Designing a minibinder against a Priestia kinase

Target, a kinase from Priestia (possibly one domain of it): MSGGKKEKKTKNFKEYTVIGKGRDGVVYHLMPDRCVKVFFKKETQRKELKAIQIGQSSSIIPRLYDYGADYIVMEYIKGISLAKYLKKNRHMTKSLVIKIMNLLDELRSLNFSRQDTELRHVLINEEGNLKIIDHKRAFTSNRSIPIKLLTELKELKLSKDFLAYVREIRPSVYEKWKEYG

Starting binder: QLTEEENIARNFLMQLLKLDAKARGETLTVEQLEAIADKQLPEFVAKHRALGINFEKSSYEEMIAAYKKLQ

The two are predicted to dock like this:
């Protein structure tokens, strides 16, 4: 039965500004505080939607506004990716390290995978707060070292400064991560 | 150790436990949260599966509805 399908009667999102395009779909800017991700595959939409729904209790997950069979309407994060931020600002502050560690703690409390966390999926907003997007792989591991993030920091030549702050803040976490820096 | 379905069940259970603790005015450490979830997870999964839930395939709404029936 066709009940509950609405994508045929919804506005054509193609008239909105494209703000992102990737392997899984296209992201359009709908309103100052909202974007929509339109997925190429419904299965990918279902996986990401479930992660976002479970994660709504956490401040690092964008607010969910609406969804359909192949799309998700969520909070538009005003800001840039952490990848772009660090390429532009080639230095690590203790404040930023604390925020990154807090984001990773939140992922742990959500039981979301941390090994797949990439700098390009972490956004720093205008208030300096971190949010994370692209949760299709949230469920692939329940405990992990943030290997991709640490590798990317090493490629940017920031891993030593990052790990020095980690050591200062939480020595036990430093001991687990130090060989990846 | 956990299948993807069981891992999603663990995610769901941990969020429910976190919300329950908050309603009681408590804040659990992540270690406490994980310990409670791991103790409860086998029965949690079994009860939801008995209601027809597959945590990988079922919608969030179906999972919530099943959880509410079990309360």
């Amino acid at each position: 039965m066709s009940g509950g399908k609405k994508e045929k009667k919804t506005k054509n999102f193609k008239e909105y500004t494209v703000i992102g395009k990737g392997r899984d779909g296209v992201v359009y800017h709908l309103m100052p505080d909202r974007c929509v991700k339109v997925f190429f595959k419904k299965e990918t939409q279902r996986k990401e939607l479930k992660a976002i729904q479970i994660g709504q209790s956490s401040s690092i997950i964008p607010r969910l506004y609406d969804y359909g069979a192949d799309y998700i309407v969520m909070e538009y994060i005003k800001g840039i990716s952490l990848a772009k931020y660090l390429k532009k600002n080639r230095h690590m502050t203790k404040s930023l390290v604390i925020k990154i560690m807090n984001l990773l703690d939140e992922l742990r409390s959500l039981n979301f995978s941390r090994q797949d966390t990439e700098l390009r999926h972490v956004l720093i907003n205008e208030e300096g707060n971190l949010k994370i997007i692209d949760h299709k792989r949230a469920f692939t591991s329940n405990r992990s070292i943030p290997i991709k993030l640490l590798t990317e920091l090493k490629e940017l030549k920031l891993s030593k400064d990052f790990l020095a702050y980690v050591r200062e803040i939480r020595p036990s976490v430093y001991e687990k991560w130090k060989e990846y820096g | 150790q956990l299948t993807e379905e069981e891992n999603i069940a663990r995610n769901f259970l941990m969020q429910l436990l976190k919300l329950d603790a908050k309603a009681r005015g408590e804040t659990l450490t992540v270690e406490q949260l994980e310990a409670i979830a791991d103790k409860q997870l086998p029965e949690f999964v079994a009860k939801h599966r008995a209601l027809g839930i597959n945590f990988e395939k079922s919608s969030y709404e179906e999972m919530i509805a099943a959880y509410k029936k079990l309360q």

All structures and effects described here are model predictions, and none has been tested by experiment.

1. With Lys18Arg + Tyr60Phe in the binder, affinity for the target will probably increase. In helix 1, Arg18 keeps the salt bridge to target Glu106 but drops a hydrogen bond to target Ser109. In helix 3, Phe60 rests against target Gln53 and Ile54 as tyrosine did, suggesting that the ring needs no hydroxyl. The contacts do not explain the gain, and neither substitution can be credited alone. This mutant becomes the template, the best design so far, on which further mutants are built and judged.

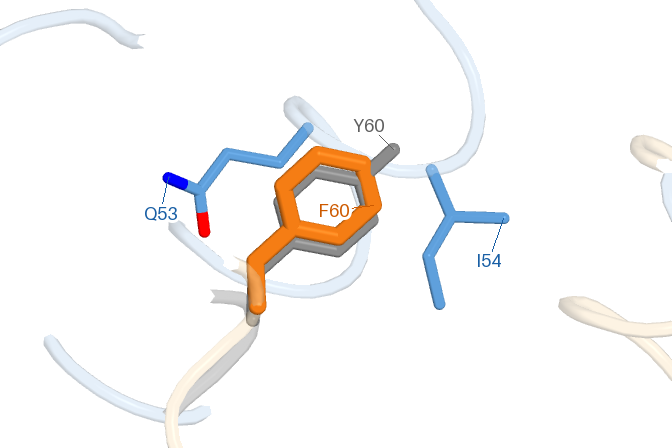
Tyr60Phe beside target Gln53 and Ile54, with the old side chain gray, the new one orange and target residues blue. These views use one predicted model apiece and draw its polar contacts as dashes; the description keeps to bonds found in a majority of the models.

2. All told, the Glu31Lys + Phe60Arg mutant is predicted to bind much more weakly. No reliable binding pose emerges. Glu31, in helix 2, forms a salt bridge with target Arg108, which a lysine would be expected to repel. Arg60 puts a charge where an aromatic ring covered target Ile54. Either could be damaging, and the template stays.

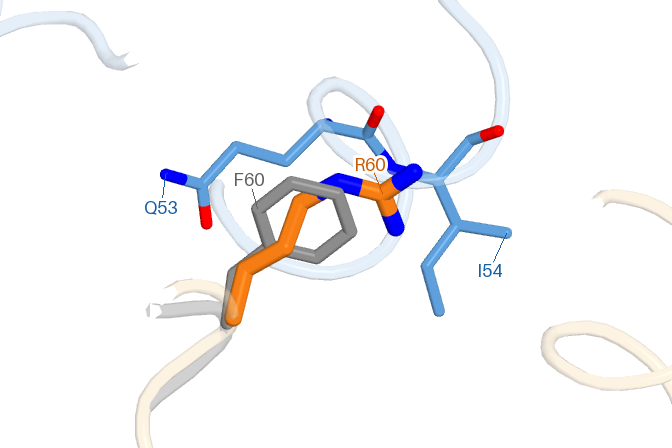
Phe60Arg near target Gln53 and Ile54, with the mutant laid onto the template's pose.

3. The predicted effect of Leu33Ile + Ala65Lys on binding is detrimental. Leu33, in helix 2, lies against target Ser109, a contact that isoleucine does not maintain, perhaps because it branches closer to the backbone. Position 65, in helix 3, has no lasting target contact with either side chain. Binder Gln15 also slips off target Ile54. The template is kept.

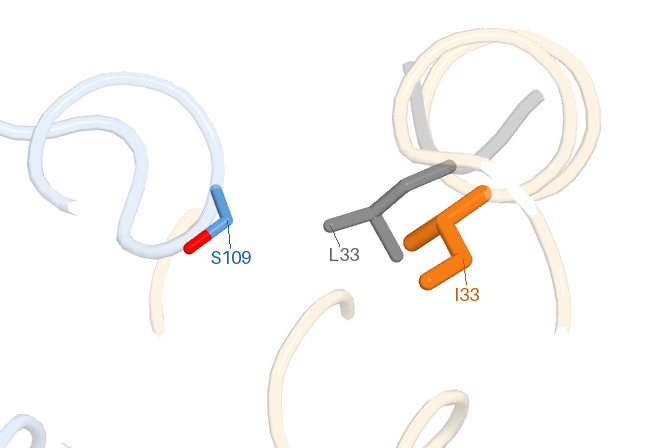
Leu33Ile beside target Ser109.

4. With Arg10Tyr + Arg18Pro, affinity will probably fall sharply. Tyr10, in helix 1, still touches target Asn111, but its hydrogen bond goes to target Arg143 instead. Pro18 loses the salt bridge to target Glu106. Proline also lacks the amide hydrogen that a helix needs, so it may distort this contact-rich segment. Both substitutions are dropped.

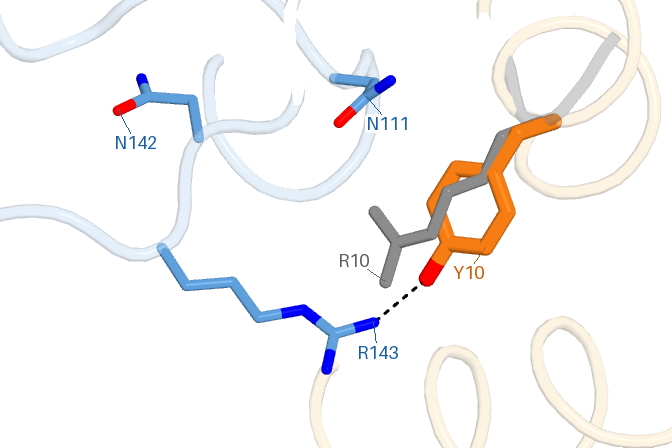
Arg10Tyr with target Asn111, Asn142 and Arg143.

5. Overall, the Arg18His + Lys57Tyr mutant is expected to bind far more weakly. Histidine, shorter and mostly uncharged, gives up the bridge to target Glu106 and only grazes target Ser57. In the loop before helix 3, Tyr57 settles against target Arg46, which lysine hardly reached. Binder Leu33 loses target Ser109 as well. The new loop contact evidently does not rescue the pair, and the template stands.

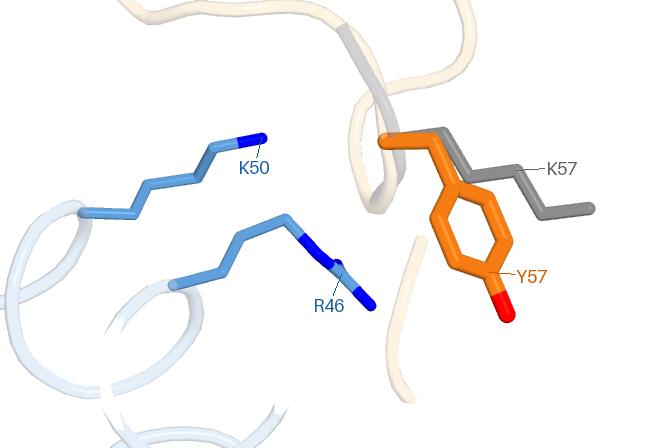
Lys57Tyr near target Arg46 and Lys50.

6. The computed effect of Phe12Arg + Gln15Leu on binding is unfavorable. The binder adopts a different pose. Gln15, in helix 1, had contacted target Ile54 and Leu110 and hydrogen-bonded to the backbone of target Ser109; Leu15 instead meets target Tyr16 and Leu30. Arg12 exchanges a faint contact with target Ile54 for a salt bridge to target Asp66 and hydrogen bonds to target Tyr71 and the Tyr67 backbone. Attractive new contacts need not make a better complex, and the template remains.

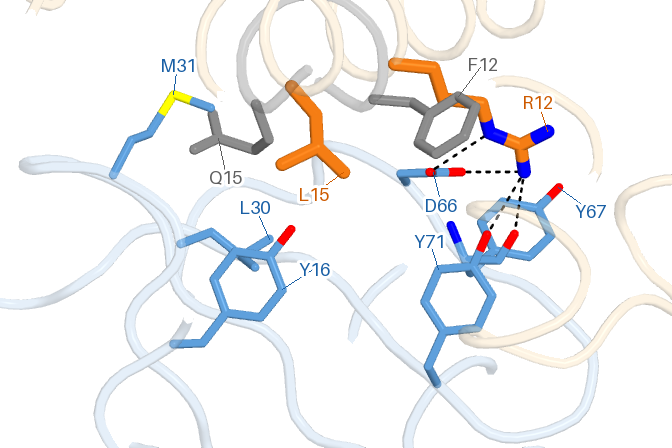
Gln15Leu + Phe12Arg near target Tyr16, Leu30, Asp66, Tyr67 and Tyr71, with the old binder laid onto the new pose.

7. Given Arg18Glu + Glu56Asp, affinity will probably drop steeply. The mutant cannot be placed on the target with confidence. Glu18 would face target Glu106 with a like charge, plausibly turning attraction into repulsion. Loop residue 56, whose backbone hydrogen-bonds to target Lys50, stays acidic but becomes shorter. The charge reversal is the likelier cause, though it is not isolated. Neither change is kept.

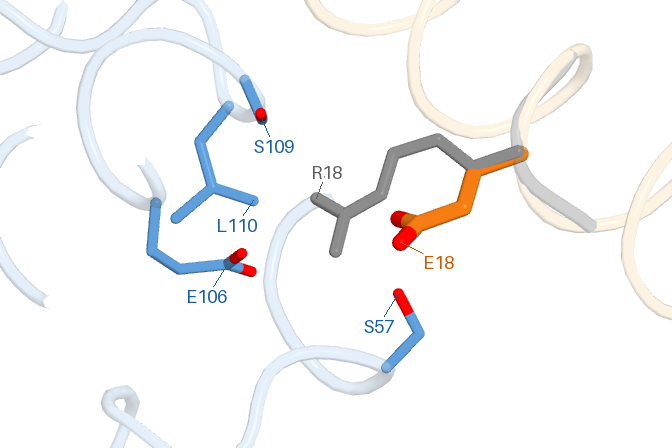
Arg18Glu near target Glu106 and Ser109, with the mutant laid onto the template's pose.

8. On balance, the His48Phe + Phe60Leu mutant is predicted to bind much less tightly. Position 48, in helix 2, makes no sustained target contact before or after. Leu60 still reaches target Gln53 but leaves Ile54, and nearby binder Met63 loses target Lys50. A smaller aliphatic side chain seems to cover this patch less well than a ring. The template is unchanged.

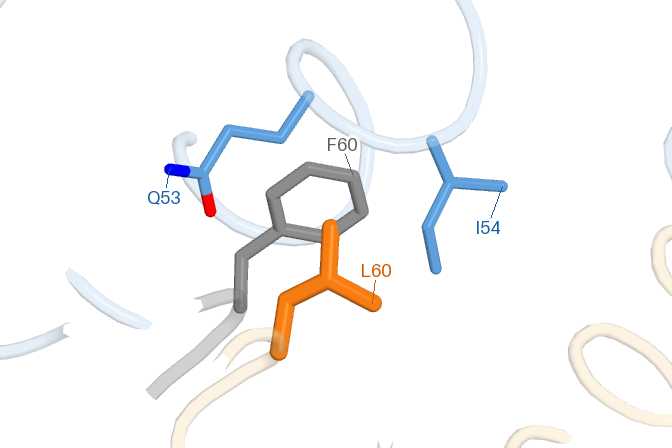
Phe60Leu beside target Gln53 and Ile54.

9. The modelled effect of Asn11Trp + Ser58Arg on binding is about neutral. Asn11, in helix 1, touches target Ile54, Asn111, Phe112 and Phe139 and hydrogen-bonds to Asn111. Tryptophan lies on target Ile54 and Leu110 instead, while binder Gln15 loses its contact with Ile54, so gains and losses may cancel. Loop residue 58 still bonds to target Lys50 through its backbone, which requires no particular side chain. The template stays.

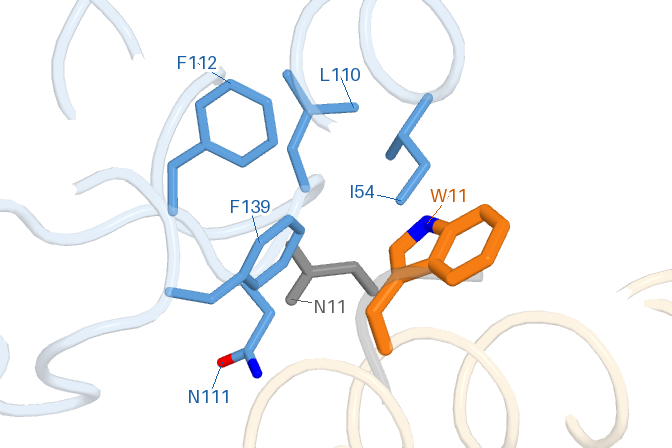
Asn11Trp among target Ile54, Leu110, Asn111, Phe112 and Phe139.

10. With Ser59Trp + Glu62Tyr, affinity will probably decrease greatly. No dependable pose is found. Neither loop residue Ser59 nor Glu62 in helix 3 has a persistent target contact, so lost contacts do not explain the result. Two large rings might crowd the interface or disturb the start of helix 3, where serine and glutamate are common stabilizers. Both are discarded.

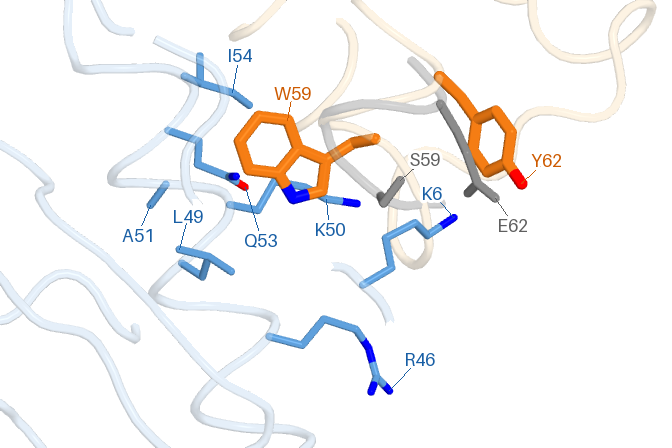
Ser59Trp + Glu62Tyr near target Arg46, Lys50, Gln53 and Ile54, with the mutant laid onto the template's pose.

11. Taken as a whole, the Leu2Asn + Val30Ile mutant is expected to bind much as the template does. Position 2, in the N-terminal loop, has no regular target contact in either form. Ile30, in helix 2, sits against target Arg108 and Ser109 just as valine does. The site apparently accepts one more carbon without benefit, so the template is retained.

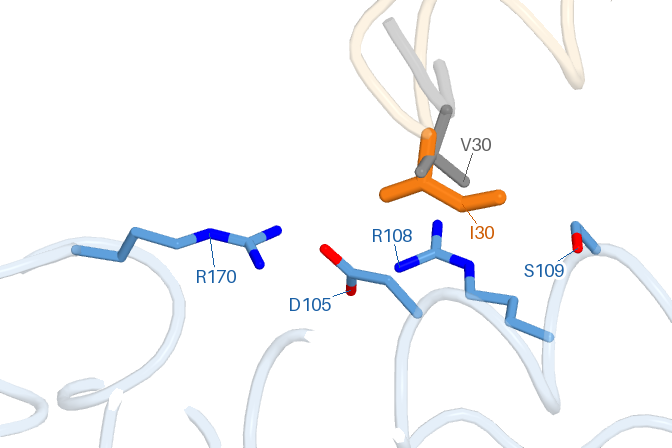
Val30Ile beside target Arg108 and Ser109.

12. The predicted effect of Met14Glu + Val30Asp on binding is strongly detrimental. The pose becomes uncertain. Met14, in helix 1, covers target Ser109 and Asn111, and Val30 covers target Arg108 and Ser109. Burying carboxylates in place of these nonpolar groups would cost them their water, which may outweigh any attraction to Arg108. The template stands.

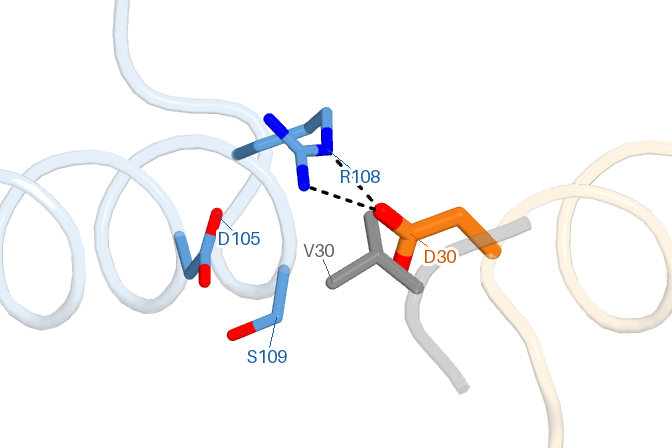
Val30Asp near target Asp105, Arg108 and Ser109.

13. Given Gln15Ser + Phe60Leu, affinity will probably be much lower. Ser15 only brushes target Ile54, giving up glutamine's contact with target Leu110 and its bond to the target Ser109 backbone. Leu60 again leaves target Ile54. Phe60Leu also accompanied a large loss in mutant 8, making it the stronger suspect, although neither mutant isolates it. The template is kept.

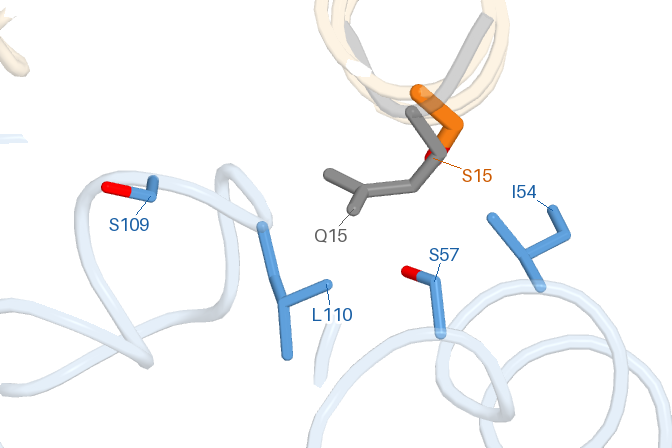
Gln15Ser with target Ile54, Ser57, Ser109 and Leu110.

14. All told, the Asn11Gly + Gln15Ser mutant is predicted to bind far more strongly. Gly11 loses the hydrogen bond to target Asn111 and only skims the surface. Ser15 now hydrogen-bonds to the backbone of target Ile54, while binder Asn7 and Leu19 gain contacts with target Phe139 and Ser57, respectively. Two small residues, one turn apart, may let helix 1 seat more closely. Ser15 behaved differently alongside Asn11 and Leu60, so the credit belongs to the pair. This mutant becomes the template.

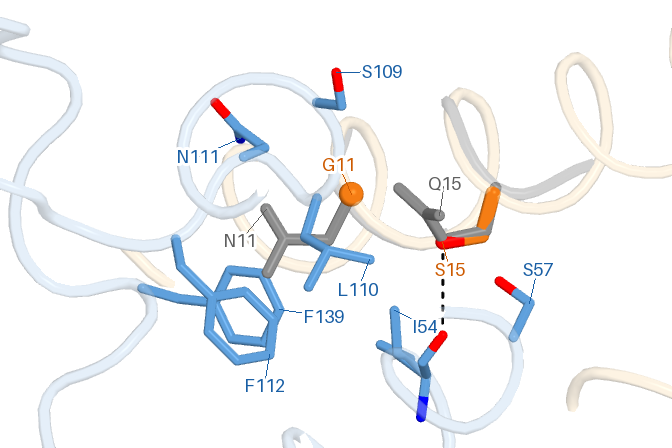
Asn11Gly + Gln15Ser facing target Ile54, Ser57, Leu110, Asn111 and Phe139.

15. The computed effect of Asn7Leu + Arg10Lys on binding is roughly neutral. In helix 1, Leu7 keeps a backbone hydrogen bond to target Asn111 and spreads across target Phe139, Thr140, Ser141 and Asn142, but cannot make asparagine's bond to the Phe139 backbone. Lys10 touches target Asn111 without arginine's hydrogen bond. Broader packing may offset the lost polar contacts, and the template remains.

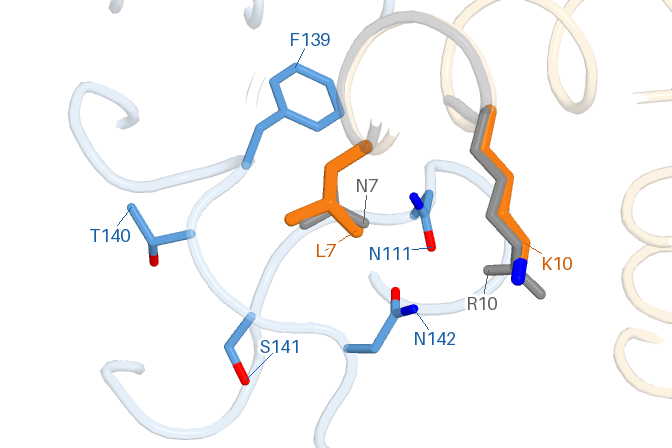
Asn7Leu + Arg10Lys with target Asn111, Phe139, Thr140, Ser141 and Asn142.

16. With Gly11Ser + Glu61Pro, affinity will probably stay put. Ser11 adds a hydrogen bond to the backbone of target Leu110 and contacts target Phe139. Pro61, near the start of helix 3 where proline is more easily accommodated, loses a hydrogen bond to target Tyr67 but also removes a negative charge near target Glu7. These changes may balance, and neither is adopted.

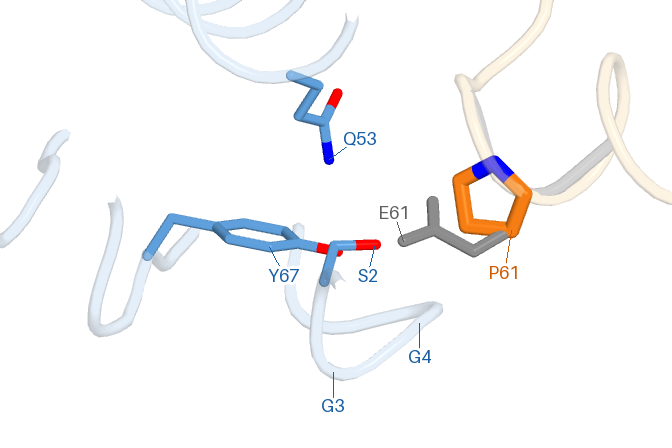
Glu61Pro near target Gly4, Gln53 and Tyr67.

17. Overall, the Phe12Leu + Glu61Tyr mutant is expected to bind about as well as the template. Leu12 preserves phenylalanine's contact with target Ile54, suggesting that a nonpolar side chain suffices here. Tyr61 gives up the bond to target Tyr67 and scarcely reaches target Met1. With both proline and tyrosine tolerated, Glu61 looks dispensable. The template stays.

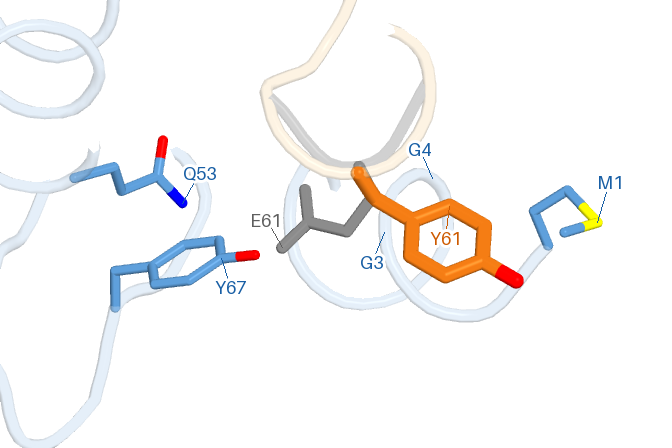
Glu61Tyr near target Met1, Gln53 and Tyr67.

18. The modelled effect of Arg18Thr + Glu56Ile on binding is essentially neutral. Thr18 loses arginine's contacts with target Glu106 and Ser109. Ile56 keeps a backbone hydrogen bond to target Arg46 and adds one to Lys50, while binder Ser15 and Lys22 gain hydrogen bonds to target Ser57. These gains may compensate. The salt bridge is thus not essential in this setting, and its loss alone may not explain mutants 4, 5 and 7. The template is unchanged.

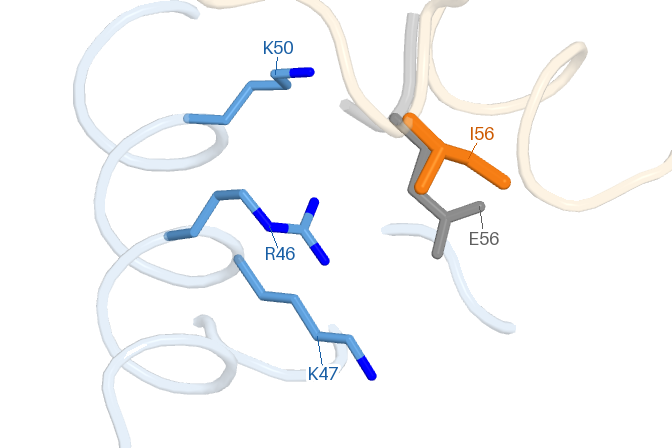
Glu56Ile beside target Arg46, Lys47 and Lys50.

The best design is mutant 14, carrying Asn11Gly + Gln15Ser + Lys18Arg + Tyr60Phe. Its interface is modelled with confidence, and it is predicted to bind far better than the starting binder.

Final binder: QLTEEENIARGFLMSLLRLDAKARGETLTVEQLEAIADKQLPEFVAKHRALGINFEKSSFEEMIAAYKKLQ

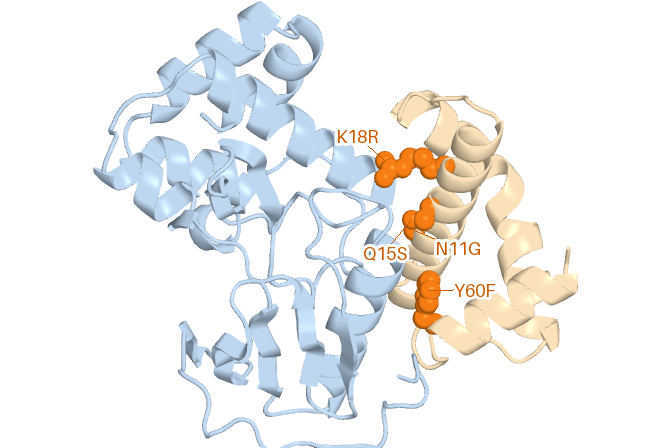
The final complex, with the target pale blue, the binder pale orange and side chains that differ from the start as orange spheres.

The predictions favor a binder whose helix 1 lies along target Ile54, Ser109, Asn111 and Phe139. Small residues at binder positions 11 and 15 do best together, with glycine or serine at 11 and serine at 15. Nonpolar side chains suit positions 12 and 14, while 7 and 10 allow some exchange of hydrogen bonds for packing. Arginine at 18 complements target Glu106, although threonine can be tolerated.

In helix 2, the favored arrangement is valine or isoleucine at 30 and leucine at 33 against target Ser109, with Glu31 and Glu34 pairing with target Arg108. The following loop holds target Arg46 and Lys50 through its backbone, and helix 3 does best with an aromatic ring at 60 over target Gln53 and Ile54. Position 61 is permissive.

Since all substitutions came in pairs, the warnings are inferences. The predictions discourage like charges at binder positions 18 and 31, proline or histidine at 18, acids at 14 and 30, bulky rings at 59 and 62, and leucine or arginine in place of the ring at 60.